Biochemist: The target is a cupin type-2 domain-containing protein from Burkholderiales, and the binder is a nanobody, with both chains numbered sequentially from their first residue.
Target sequence: MDAARKQGQSGAVYDIVSRVRLVEERNYRVTQITMQGDQRSPWHVHTEIEDLFYITAGVLRITQHNPPETREIHAGESFSIQAKRPHFIEVADKRTVSFLLIQGYGQCDFNVVEDPNQPMTNGDT
Starting nanobody sequence: EVQLVESGGGVVQPGGSLRLSCAASGSTSGIKLMAWYRQAPGKQRELVALIIGSHITLSADSVKGRFTISRVNAKDTVYLQMNSLRPEDTALYYCYMVLIRGPDVSRYWGQGTLVTVSS
No binding has been measured for anything we discuss here; structures and effects alike are computed. The first variant carries P103->A, in CDR3. What does P103 do before the change?

Structural biologist: P103 has no lasting contact with the target. The substitution is favored by the calculation, so A103 is carried forward into the current lead. The new alanine sits loosely near the target's Q32, T34 and S98, and elsewhere the binder's I56 now also packs against the target's L52. Alanine is smaller than proline and less rigid, which may let the loop settle more comfortably against the surface.

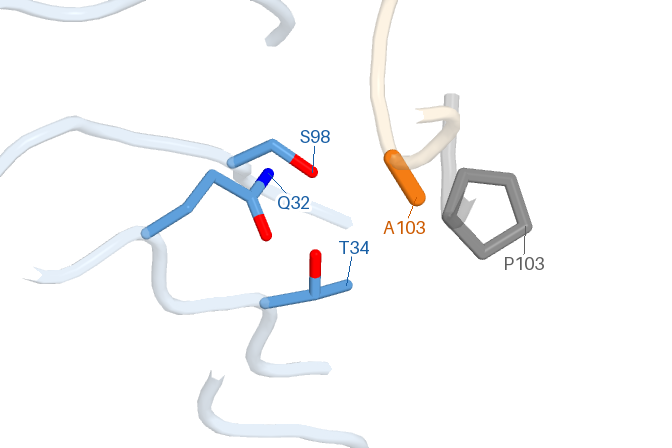
Close-up of P103->A, with the old side chain in gray, the new one in orange and the target's Q32, T34 and S98 in blue. The close-ups each come from a single predicted structure, whose polar contacts are dashed; only those that persist from model to model count as bonds in the text.

Biochemist: Next is Y96->F, also in CDR3. It removes a single hydroxyl group. What was that tyrosine touching?

Structural biologist: The side chain of Y96 hydrogen-bonds to the backbone of the target's L22. With phenylalanine, predicted binding is weaker, and Y96 stays in the lead. F96 makes only slight contact with L22, and the binder's V105 also loses its packing on the target's Q32. The ring is still there but the hydroxyl is not, so the lost hydrogen bond is the likely reason.

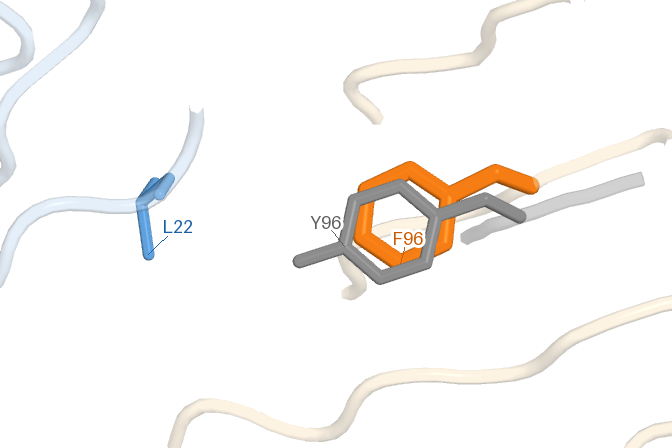
Close-up of Y96->F beside the target's L22.

Biochemist: Now CDR2, with G53->D. That puts a negative charge where there was no side chain at all.

Structural biologist: G53 makes no lasting contact with the target. The calculation favors aspartate here, and D53 joins A103 in the current lead. The new side chain hydrogen-bonds to the target's Y54 and packs against it, while the binder's K64 gains a hydrogen bond to the target's Y105. A small, polar, charged group probably suits the neighborhood of a tyrosine, which offers both a ring and a hydroxyl.

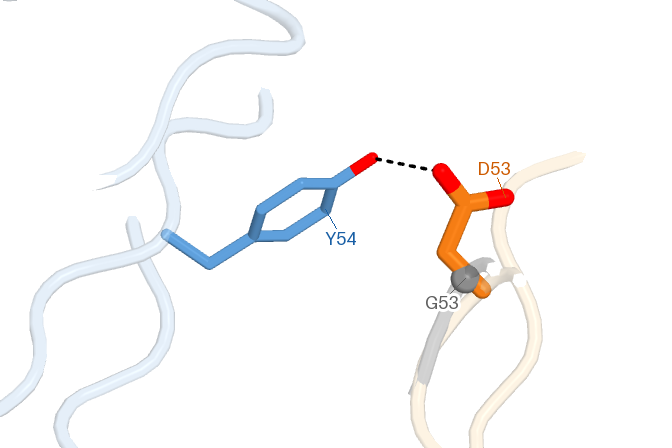
Close-up of G53->D beside the target's Y54.

Biochemist: T28->I in CDR1 exchanges a polar side chain for a greasy one. Is T28 at the interface?

Structural biologist: Not in the model, where it has no lasting target contact. Predicted binding is essentially unchanged, and the lead keeps T28. I28 finds no partner on the target either, and the other contacts stay as they were. A side chain that doesn't reach the target would be expected to matter little.

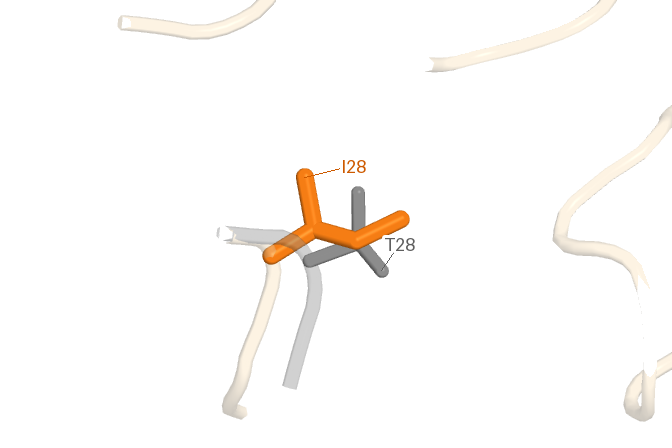
Close-up of T28->I, with no target residue near enough to be drawn.

Biochemist: Back in CDR2, I56->R replaces a greasy side chain with a long, positively charged one. What does I56 hold on to?

Structural biologist: It packs on the target's L52 and Y54. Arginine is disfavored by the calculation, so I56 remains. R56 still packs on L52 and gains a hydrogen bond to the target's S78, but it gives up Y54. Around it, the binder's G102 gains a backbone hydrogen bond to the target's T56 and R107 packs on L22, while L33 loses V23 and K64 loses its hydrogen bond to Y105. One plausible reading is that a charge fits poorly against a largely greasy patch, and that the new polar contacts don't repay the cost.

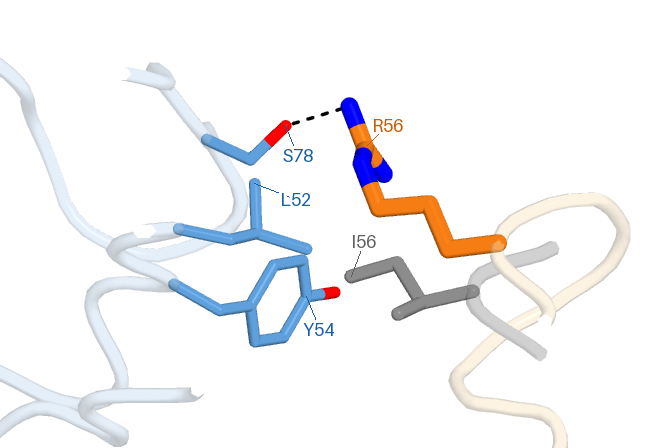
Close-up of I56->R beside the target's L52, Y54 and S78.

Biochemist: Another isoleucine, this time in CDR3: I100->S, which is smaller and polar.

Structural biologist: I100 packs on the target's T56 and L100. Even so, the calculation barely separates this variant from the lead, which keeps I100. S100 only grazes the target's Q32. The binder's K32 now packs on T56 and R107 on L22, while I31 loses T56 and L33 loses V23. The new contacts may offset the lost ones, but the model doesn't settle that.

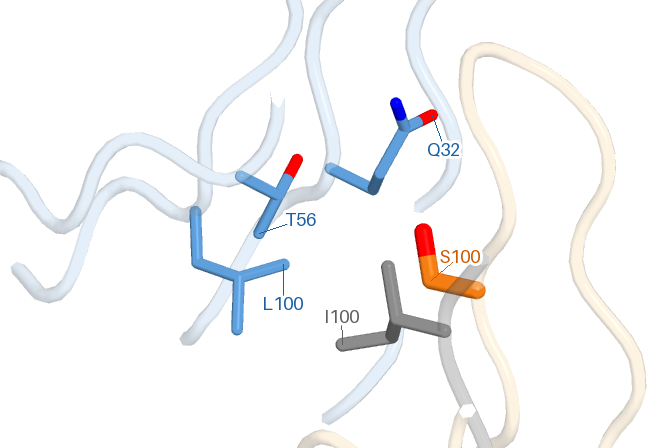
Close-up of I100->S beside the target's Q32, T56 and L100.

Biochemist: Position 53 again, now D53->Y. That trades a compact charged group for a large aromatic one next to the target's Y54.

Structural biologist: D53 both hydrogen-bonds to Y54 and packs on it. With tyrosine, predicted binding is much weaker, and D53 is retained. Y53 still packs on Y54 but makes no hydrogen bond. The loss of that bond and the extra bulk probably both count against it, although the listed contacts alone don't account for so large a drop.

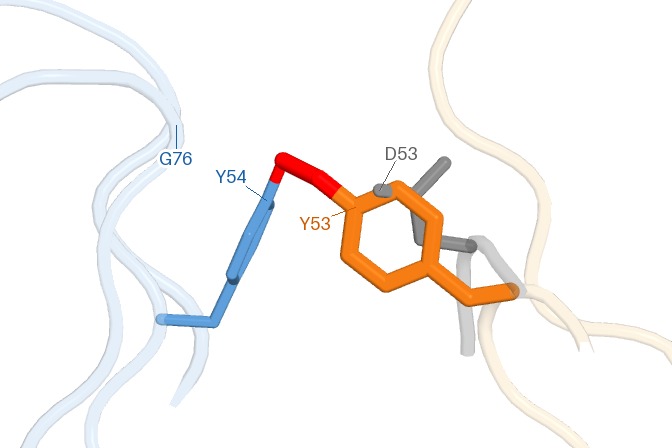
Close-up of D53->Y beside the target's Y54 and G76.

Biochemist: The next variant has two substitutions, I31->S in CDR1 and L58->I in CDR2. What do the old residues touch?

Structural biologist: I31 packs on the target's T56, and L58 packs on Y28, I102 and Y105. The pair is favored by the calculation, so S31 and I58 both enter the current lead. S31 keeps its contact with T56, I58 keeps Y28 and I102 but lets go of Y105, and the binder's G102 gains a backbone hydrogen bond to the target's S98. Serine may simply be a better partner for a polar threonine, but with two changes made at once, this result can't say which one helps.

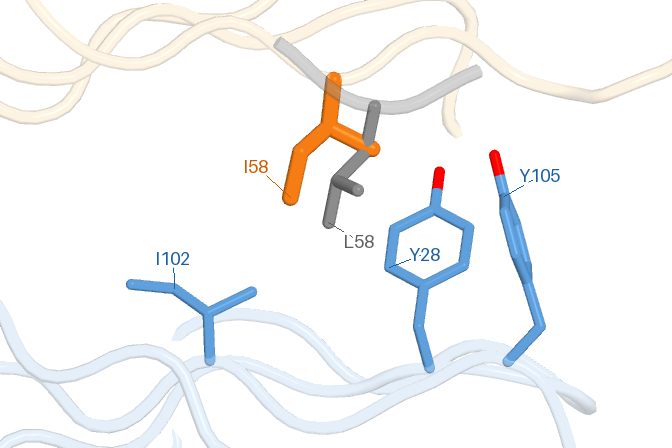
Close-up of L58->I beside the target's Y28, I102 and Y105.

Biochemist: L33->Y, in CDR1, adds a ring and a hydroxyl. What surrounds L33?

Structural biologist: It packs on two greasy target residues, V23 and V30. Tyrosine is strongly disfavored by the calculation, and L33 stays. The model gives no dependable placement for this variant, so its new contacts can't be read. The larger, partly polar side chain may not fit where leucine does.

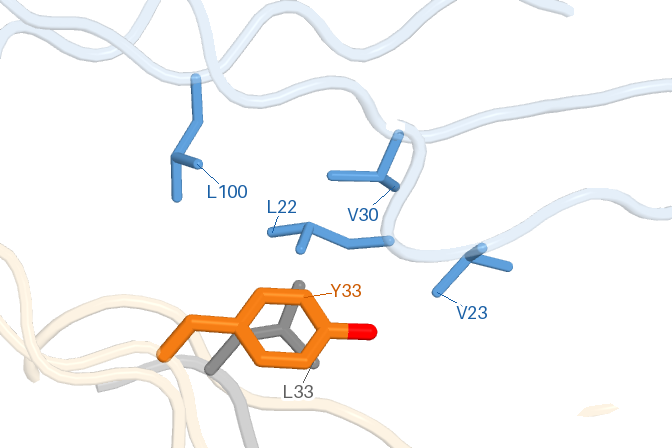
Close-up of L33->Y with the target's L22, V23, V30 and L100.

Biochemist: The same position can be tested with tryptophan. This variant combines L33->W with H55->Q in CDR2.

Structural biologist: L33 has the V23 and V30 contacts just described, while H55 has no lasting contact with the target. Predicted binding is far weaker, and the lead keeps both L33 and H55. Again the model offers no trustworthy pose. The drop can't be pinned on either substitution alone, though a bulky ring at 33 is a reasonable suspect after the tyrosine result.

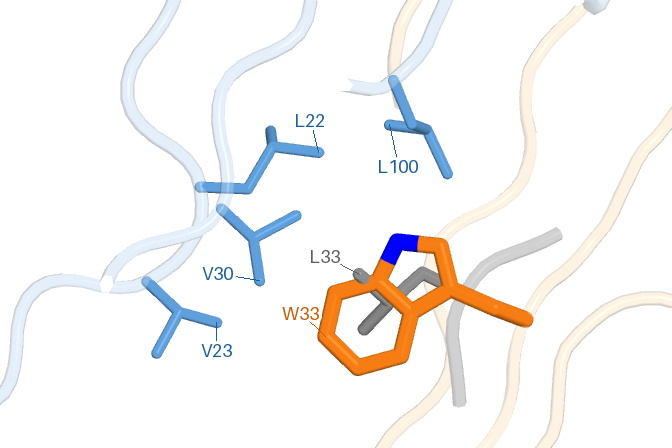
Close-up of L33->W with the target's L22, V23, V30 and L100.

Biochemist: I58->L puts the earlier leucine back while S31 stays in place. Does that help to separate the pair?

Structural biologist: Partly. I58 packs on the target's Y28 and I102, and with leucine predicted binding hardly moves, so I58 is kept. L58 holds Y28 and exchanges I102 for Y105. The two side chains are equally greasy and similar in size, which fits the small effect. It also hints that I31->S accounts for more of the earlier gain, though that substitution hasn't been tested alone.

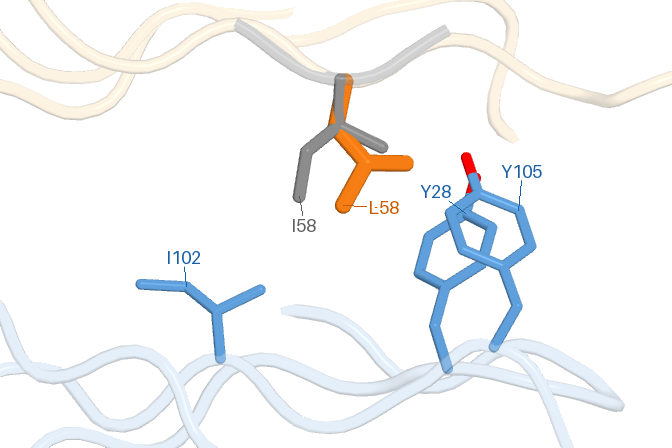
Close-up of I58->L beside the target's Y28, I102 and Y105.

Biochemist: T28->I can also be tried in this newer lead. Is the setting any different for T28?

Structural biologist: T28 still has no lasting target contact. The calculation again sees no real difference, and T28 remains. I28 doesn't reach the target, although the binder's I100 loses its packing on T56. As before, distance from the target is the simplest explanation.

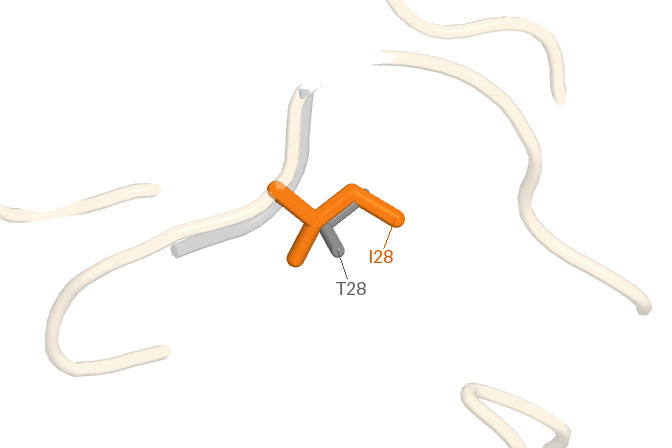
Close-up of T28->I in the newer lead, with no target residue near enough to be drawn.

Biochemist: Another double variant: K32->Q in CDR1, which removes a positive charge, together with I58->L.

Structural biologist: K32 has no lasting contact with the target, and I58 packs on Y28 and I102. Together the substitutions leave predicted binding about level, and neither is adopted. Q32 of the binder also finds no partner, while L58 packs only on Y28. The charge at 32 seems to matter little, as one might expect of a side chain with no steady contact.

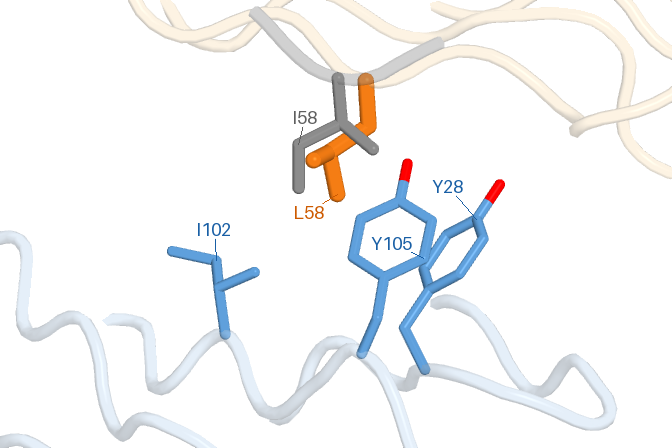
Close-up of I58->L, from the variant that also carries K32->Q, beside the target's Y28, I102 and Y105.

Biochemist: S59->N, at the end of CDR2, gives a larger polar side chain. What does S59 contribute?

Structural biologist: Only a light touch on the target's Y105. The variant comes out roughly even with the lead, which keeps S59. N59 has no lasting contact. Elsewhere the binder's L47 loses a backbone hydrogen bond to E25, I58 loses I102 and I100 loses T56. Predicted binding might be expected to drop with those losses, so the contacts don't explain the flat result.

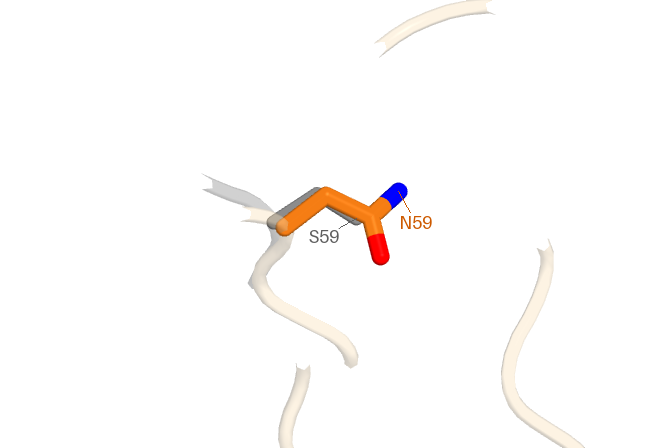
Close-up of S59->N, with no target residue near enough to be drawn.

Biochemist: L33->T goes the other way from the aromatic rings, to something smaller and more polar. Does L33 still have the same neighbors?

Structural biologist: Yes, it packs on the target's V23 and V30. Threonine is strongly disfavored by the calculation, and L33 is retained. No reliable pose emerges here either. Threonine offers less greasy surface to two valines, which may be why it fails to replace leucine.

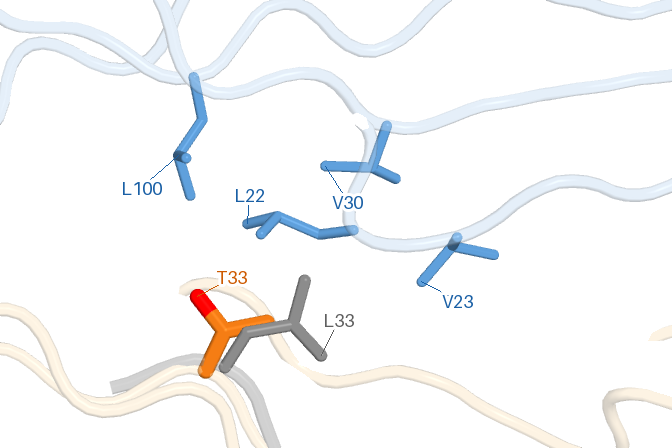
Close-up of L33->T, laid onto the earlier design's pose, with the target's L22, V23, V30 and L100.

Biochemist: Which design leads overall, then?

Structural biologist: The one carrying P103->A, G53->D, I31->S and L58->I. Its predicted binding is much stronger than the starting design's, and the model has moderate confidence in its interface.
Best design sequence: EVQLVESGGGVVQPGGSLRLSCAASGSTSGSKLMAWYRQAPGKQRELVALIIDSHITISADSVKGRFTISRVNAKDTVYLQMNSLRPEDTALYYCYMVLIRGADVSRYWGQGTLVTVSS

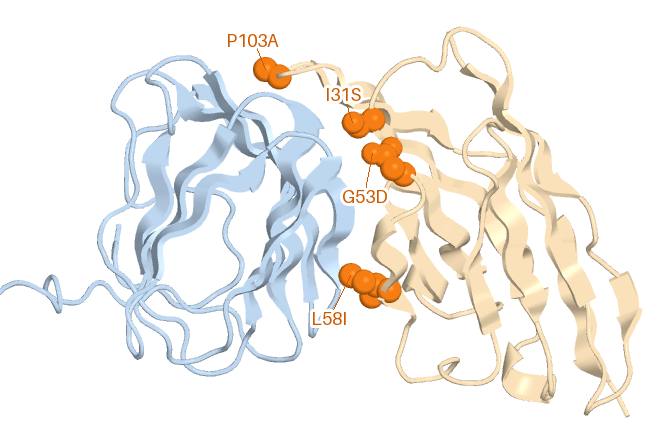
The whole complex, with the target in pale blue, the binder in pale orange and the side chains that differ from the start as orange spheres.

Biochemist: What does this target want from a binder?

Structural biologist: The predictions favor a greasy center with a few well-placed polar contacts. Position 33 is the most demanding: leucine packs on V23 and V30, and tyrosine and threonine each cost a great deal, as did tryptophan alongside H55->Q. Position 56 is better greasy than charged, against L52 and Y54. Position 58 accepts isoleucine or leucine near Y28.

Biochemist: And the polar positions?

Structural biologist: Keep the tyrosine at 96, whose hydroxyl reaches the backbone of L22. At 53, aspartate beside Y54 is preferred to glycine and strongly preferred to tyrosine. Alanine is preferred to proline at 103. Serine at 31 looks promising against T56, but its gain came with a second substitution. Positions 28 and 59 tolerated the changes tried, as did 32 in a paired variant. I100 tolerated serine despite its contacts, so touching the target doesn't by itself make a residue essential. Above all, the predictions advise against bulk or added polarity at 33, a charge at 56 and a large ring at 53.